A nanobody against a bacterial SmpA/OmlA domain lipoprotein

The surface this binder covered was a patch of beta strands and neighboring loops, where acidic side chains lay beside hydrophobic ones. It belongs to an SmpA/OmlA domain-containing lipoprotein from Pseudomonadota. All the structures and binding effects here were computed, and none was measured.

The target sequence was: MRPIIILCLALVGCSAGARFDKTAWRDADLSGRERAEMLPDFLTRYPLNGRTRTEIIALLGEPTPTDKWVGTEMTYVLGNDGSYMAIDHEWLLIELDQRQKAVSFETVRD

The starting nanobody was: QVQLQESGGGLVQAGGSLRLSCAASGRTSSLYYMGWFRQAPGKEREFVAAIRLDYDITKYVDSVKGRFTISRDNSKNTVYLEMNSLKPEDTAVYYCGALERPLVLYYLPERYDYWGQGTQVTVSS

Computed backbone of the complex, before any changes:
Amino acid sequence: MRPIIILCLALVGCSAGARFDKTAWRDADLSGRERAEMLPDFLTRYPLNGRTRTEIIALLGEPTPTDKWVGTEMTYVLGNDGSYMAIDHEWLLIELDQRQKAVSFETVRD
Amino acid sequence: QVQLQESGGGLVQAGGSLRLSCAASGRTSSLYYMGWFRQAPGKEREFVAAIRLDYDITKYVDSVKGRFTISRDNSKNTVYLEMNSLKPEDTAVYYCGALERPLVLYYLPERYDYWGQGTQVTVSS
Repeated sequence: MRPIIILCLALVGCSAGARFDKTAWRDADLSGRERAEMLPDFLTRYPLNGRTRTEIIALLGEPTPTDKWVGTEMTYVLGNDGSYMAIDHEWLLIELDQRQKAVSFETVRD
Repeated sequence: QVQLQESGGGLVQAGGSLRLSCAASGRTSSLYYMGWFRQAPGKEREFVAAIRLDYDITKYVDSVKGRFTISRDNSKNTVYLEMNSLKPEDTAVYYCGALERPLVLYYLPERYDYWGQGTQVTVSS
């Protein structure tokens, strides 16, 4: 048993759930949900809107190649979608403006 | 609720031009995207162009880049599609769509909340 501990200011300002780490994100098992579990912490600490493509790549690495979302500027597979069969995947989609800055994002499953 | 009314379709010879208009009425302040889709007989409705209303960002399918221009008036209630260098393969019913949520998938017709009735564009060879 590994309890999730929400610790007060005195010891550690920790949060429940997975913390974002660039190496853990890069090396994540994409058949699991490691990226999906890190994503809320990532978005809290590194808000996407206003960041450039280059800044996002510095944080998340190269986008995942795909033919599913060909109209979307940046796509990242997050892992399985958490469904009973876990055959489909969950994705982070990022829309960029003409100056290569993020203007919105959403998570979707294929 | 939002209502969309297209106009400007018609018959034109290859190489010609048309300007489509889509007038939006109702609660239009809630809209994030307006766009144009087209549907040829026996085919699915496919994306042509869209404009993101809060940033004036324009998006196009590759086959129309350089030929079609999407724009809007300053009131943000009417969107236009200027179609130049028209080809027979552009023949279709053109639909105006509107999207109330700030979604990334502006090119998927199933994401759109409102649709007009369509306007026929026919390009003769």

Numbering runs sequentially along each chain, without an antibody scheme. Initially, the binder's CDR1 and CDR2 gathered around target E95, while CDR3 reached from the loop at target W69 to the strand carrying target E106. Each variant was built on the current lead and compared with it.

L103M changed a CDR3 leucine that rested against target E106. It rendered the binder more potent in the prediction and was carried forward. The methionine only grazed target E95 and E106. Binder T58 gained a hydrogen bond to target Q98, while binder R111 lost its salt bridge to E106. Perhaps the flexible side chain let the interface resettle, though these mixed changes gave no clear explanation.

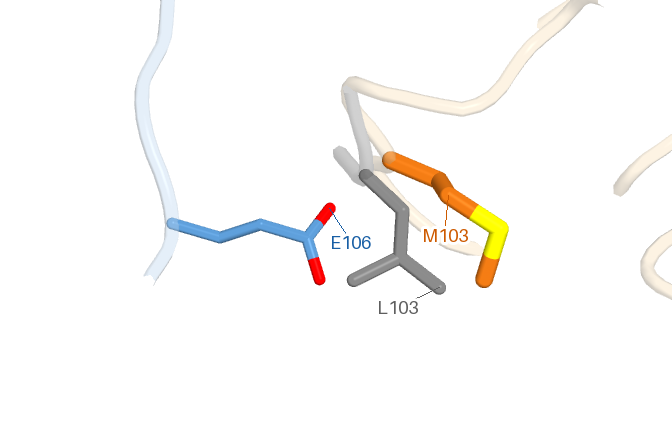
L103M beside target E106, with the old side chain gray, the new one orange and target residues blue. Throughout, dashed lines are the polar contacts of just the one model drawn; the description keeps to bonds found in a majority of the models.

L105V/Y107Q altered two CDR3 residues: the leucine lay against target W69 and L93, and the tyrosine against target G71 and T72, hydrogen bonding to the latter. Predicted engagement faded sharply, and no reliable pose emerged. Both replacements were smaller, so lost packing was plausible, but neither could be blamed individually.

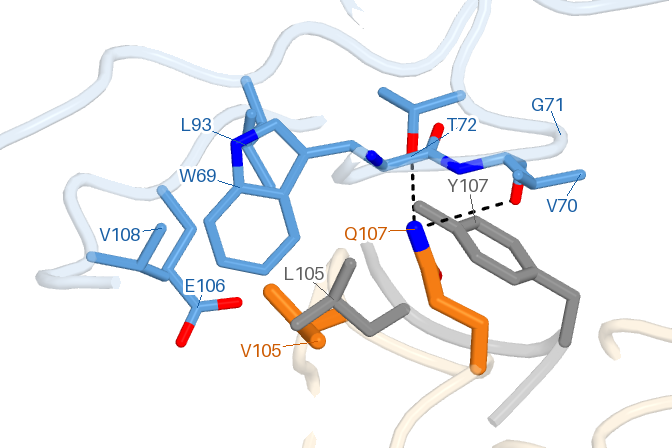
L105V/Y107Q with target W69, G71, T72 and L93.

Y33L/K59R replaced a CDR1 tyrosine hydrogen bonded to target E95 and a CDR2 lysine that formed salt bridges with target E73 and E95 and bonded to the L96 backbone. The computed outcome was a loss. Leucine made no lasting contact, and arginine kept E95 and L96 but missed E73. Either mutation may have left this acidic patch less well partnered.

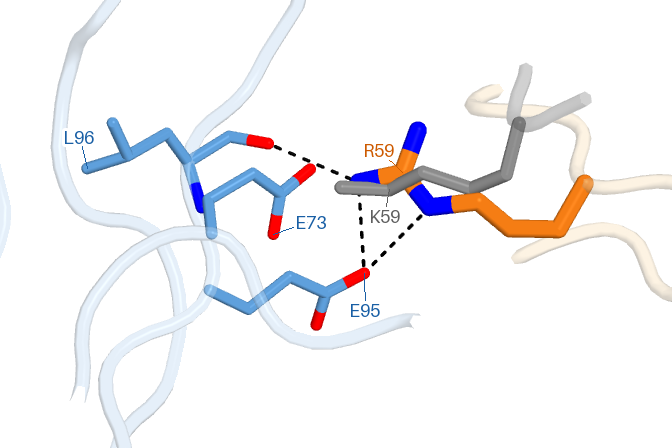
K59R with target E73, E95 and L96.

L105F put an aromatic ring in place of the leucine against target W69 and L93. Predicted affinity went down steeply, and the complex could not be placed with confidence. Since phenylalanine is also hydrophobic, the trouble was probably its size or flat shape.

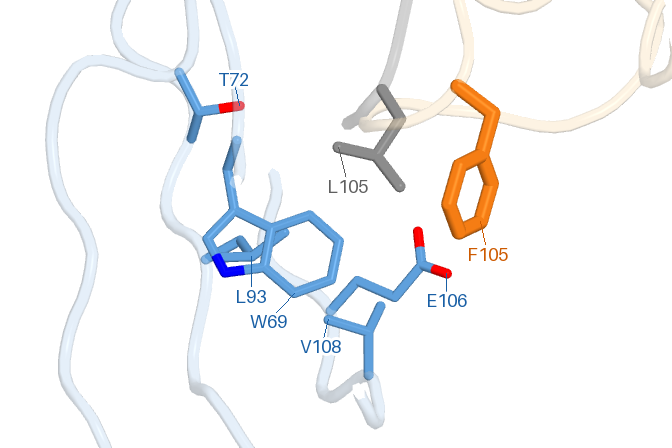
L105F with target W69, L93 and V108.

I57S changed a CDR2 isoleucine that leaned on target D97 and V103. Computationally, this variant bound less favorably than the current lead. Serine merely brushed target D97 and Q98, and new hydrogen bonds from binder Y55 apparently did not compensate. The position seemed to want some nonpolar bulk.

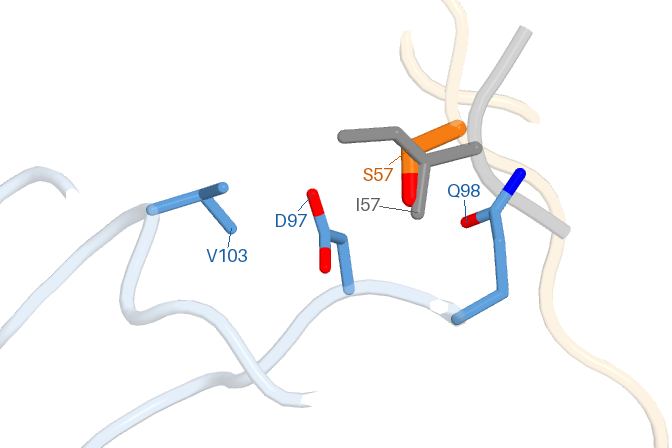
I57S with target D97, Q98 and V103.

Y106F removed the hydroxyl from a CDR3 tyrosine that hydrogen bonded to target E73 and the G71 backbone and packed against E95. It rendered the binder less potent in the model. Phenylalanine kept only a faint touch on G71, suggesting that the hydroxyl had anchored the ring among these polar groups.

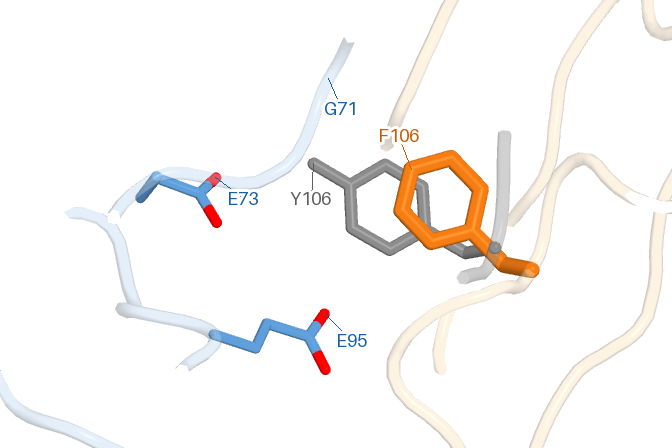
Y106F with target G71, E73 and E95.

V104A/L105F paired the phenylalanine over target W69 and L93 with a trimmed CDR3 valine. That valine had nestled among target L93, E95, S104, F105 and E106, its backbone bonded to E106. Modelled engagement fell away badly, leaving no trustworthy pose. L105F had done this alone, so the alanine's effect was unknown, except that it offered no rescue.

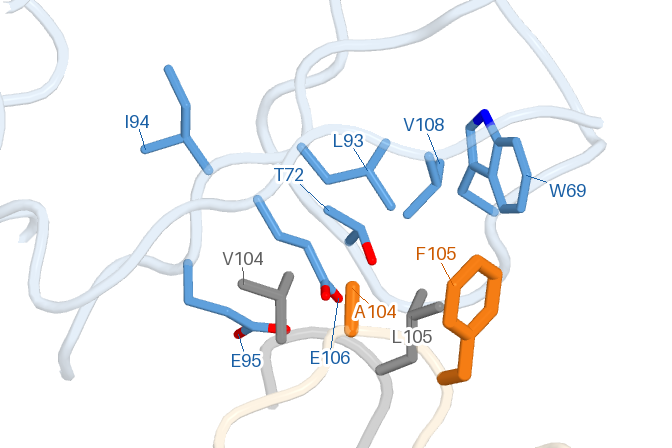
V104A/L105F with target W69, L93, E95 and E106.

R52Y/V104I enlarged that same valine and replaced a CDR2 arginine that paired with target E95 and lay against target V103. The predicted outcome was a heavy loss, again without a dependable pose. Removing a positive charge or crowding the valine's site could each have been responsible.

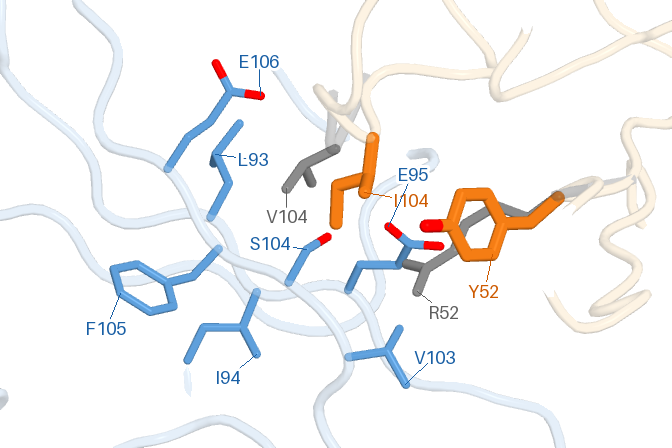
R52Y/V104I, laid onto the earlier design's pose, with target L93, E95, V103 and E106.

Y33R/P102N changed the tyrosine bonded to target E95 and a CDR3 proline with no persistent contact. Predicted affinity went up, and both mutations joined the current lead. R33 formed a salt bridge with E95 as binder R52 gave up its own, and N102 just reached target S104. Arginine plausibly suited the carboxylate, but removing the proline may also have helped the loop.

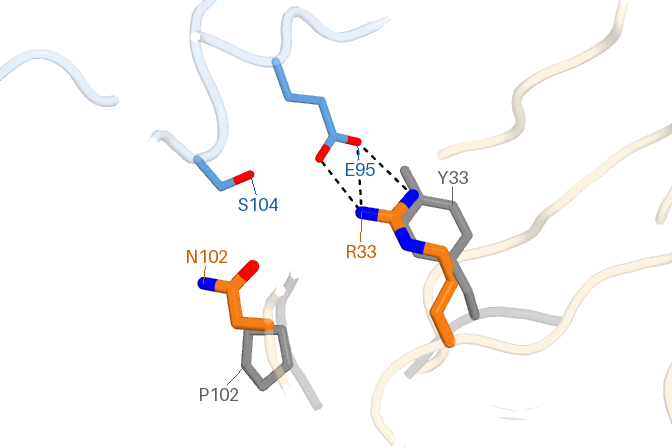
Y33R/P102N with target E95 and S104.

Y107F took the hydroxyl from the tyrosine that lay on target G71 and T72 and hydrogen bonded to T72. Computationally, it bound far less favorably than the current lead. The ring now rested on target W69, V70 and G71, without the bond. Packing alone apparently could not replace that polar anchor.

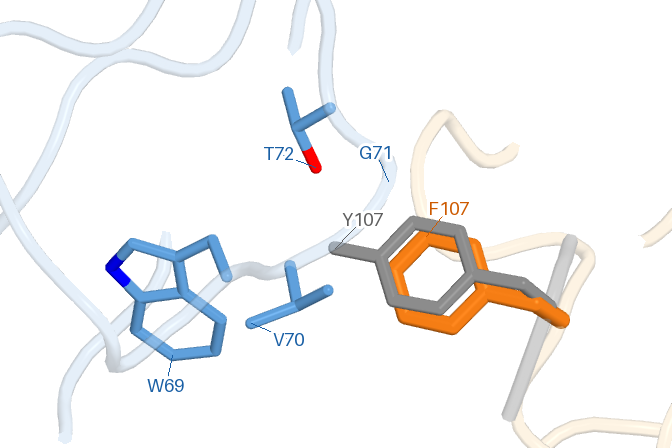
Y107F with target W69, V70, G71 and T72.

V104L/Y106F lengthened the valine between target L93 and E106 and changed the tyrosine that bonded to the target G71 backbone and touched E95. The pair rendered the binder much less potent in the prediction. Leucine kept most of the valine's contacts but lost target S104, while phenylalanine touched only G71. Y106F had already cost something alone, and the longer leucine may have added to the damage.

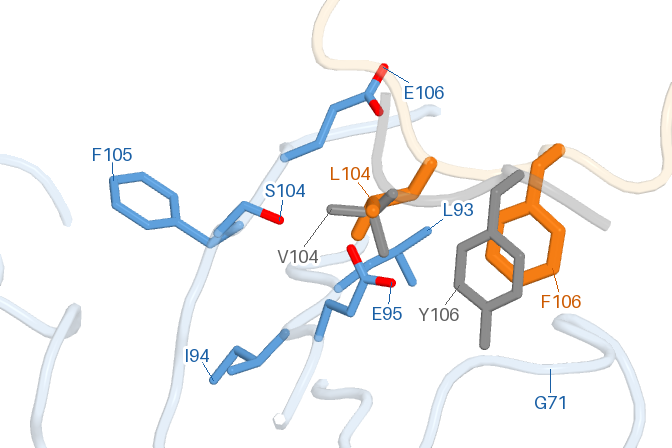
V104L/Y106F with target G71, L93, E95 and E106.

L105F/R111H changed the leucine on target W69 and L93 together with a CDR3 arginine that by then only skimmed target E106. Predicted engagement weakened greatly, with no credible pose. The phenylalanine was probably sufficient to explain this, so little could be learned about the histidine.

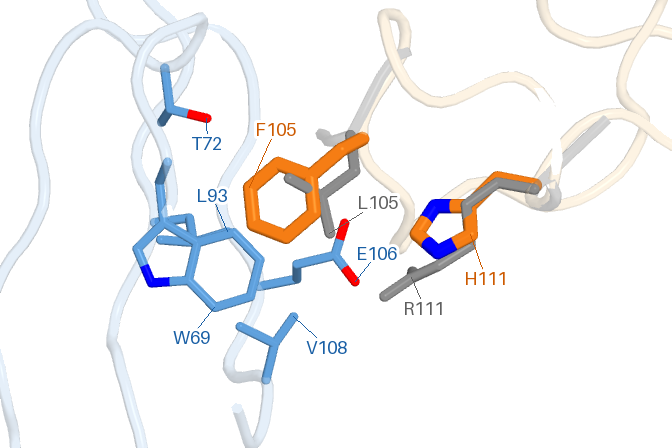
L105F/R111H, laid onto the earlier design's pose, with target W69, L93 and E106.

Y32R/I57V replaced a CDR1 tyrosine that grazed target S104 and the isoleucine on target D97 and V103. The computed outcome was a gain, and both mutations were kept. R32 had no stable contact, and V57 lightly touched target E95, D97, Q98 and V103, so contacts did not explain the result. Extra positive charge near an acidic surface may have helped, while valine, unlike serine, preserved nonpolar character.

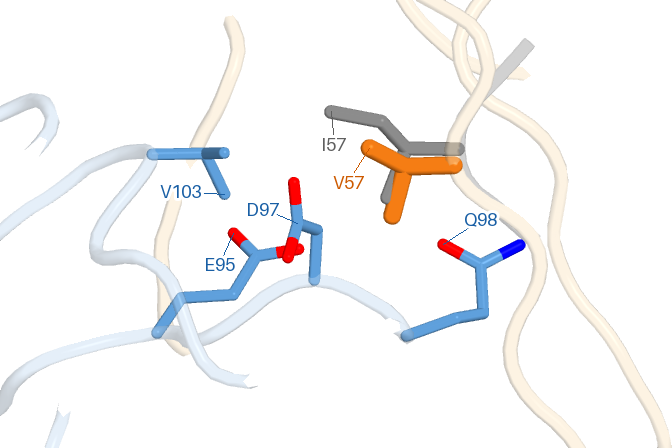
I57V with target E95, D97, Q98 and V103.

V104Y put a large ring at the valine seated among target T72, L93, E95, S104, F105 and E106. Predicted affinity dropped a long way. The pose shifted, with tyrosine reaching target W69 and V108 and the original backbone bond giving way to a different hydrogen bond to E106. The ring probably did not fit the valine's space, and new salt bridges elsewhere did not make up for it.

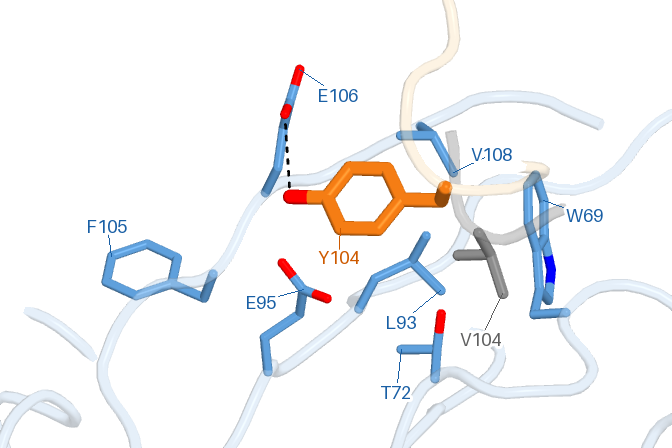
V104Y with target W69, L93, E106 and V108, with the old binder laid onto the new pose.

T58V swapped a CDR2 threonine, hydrogen bonded to target Q98, for a nonpolar residue of similar shape. Computationally, it bound comparably to the current lead and was not kept. Valine made only glancing contact with Q98, so that bond seemed to be worth little.

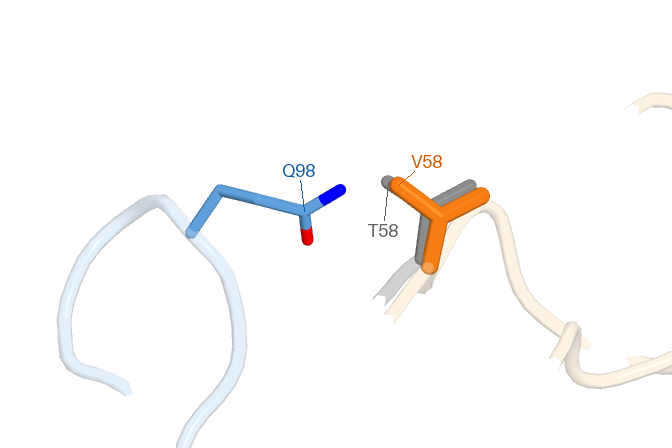
T58V beside target Q98.

L99G/M103L changed a CDR3 leucine with no regular target contact and reverted the methionine lying lightly on target E95 and E106. This rendered the modelled binder far less potent. L103 packed against E106 again, but binder Y106 and Y107 each lost some packing. The reversion may have undone the earlier gain, and glycine may have loosened the loop, but their shares could not be separated.

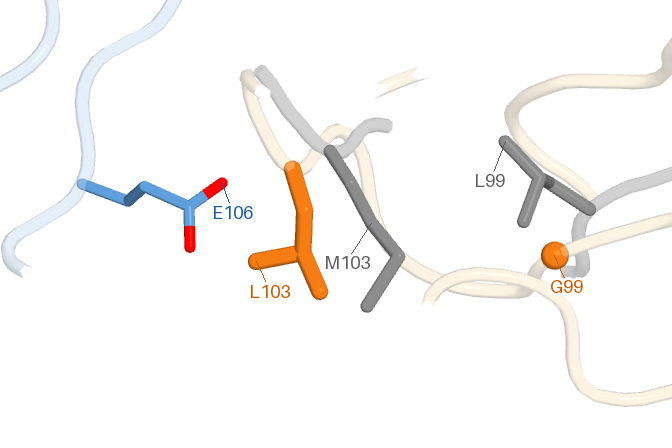
L99G/M103L with target E106.

L105R/Y107T replaced the leucine on target W69 and L93 and the tyrosine anchored to target G71 and T72. Predicted engagement faded markedly. Arginine still covered W69 and L93, reached target V108 and formed a salt bridge with E106, whereas threonine scarcely met target V70. The new charge pair apparently could not offset losing the tyrosine, placing a charge on hydrophobic surface, or both.

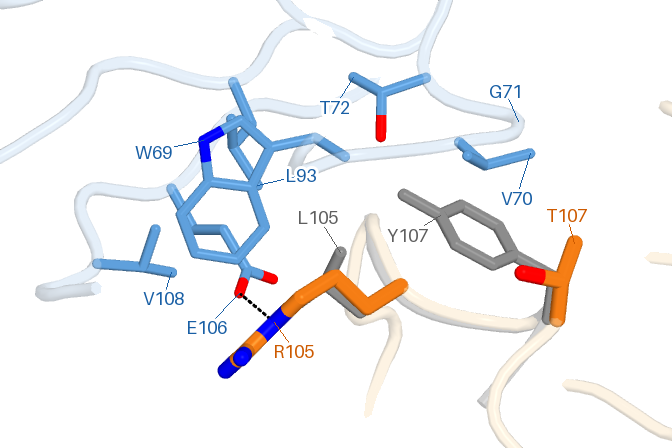
L105R/Y107T with target W69, V70, T72, L93 and E106.

The best design overall carried Y32R/Y33R/I57V/P102N/L103M. It was predicted to bind far better than the starting nanobody, with a confidently modelled interface.

Its sequence was: QVQLQESGGGLVQAGGSLRLSCAASGRTSSLRRMGWFRQAPGKEREFVAAIRLDYDVTKYVDSVKGRFTISRDNSKNTVYLEMNSLKPEDTAVYYCGALERNMVLYYLPERYDYWGQGTQVTVSS

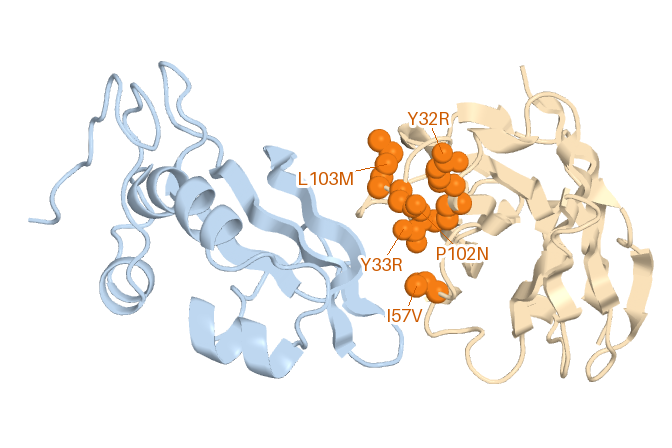
The whole final complex, with the target pale blue, the binder pale orange and side chains that differ from the start as orange spheres.

For this target, the predictions favored positive charge facing target E73 and E95, supplied by binder R33 and K59, with binder R52 bonding to the target V103 backbone and R111 pairing with target E106. They favored a compact aliphatic core in CDR3: V104 against the target strands, its backbone bonded to E106, and L105 on target W69 and L93. Beside these, they favored tyrosines at binder positions 106 and 107, with hydroxyls available to the target's G71 backbone and T72.

The predictions argued against aromatic rings at binder positions 104 and 105, against removing either tyrosine hydroxyl, and against serine at 57, where a branched nonpolar residue did better. The room for improvement lay around that CDR3 core, with methionine favored at 103, while every variant that altered binder positions 104 through 107 was predicted to bind less well.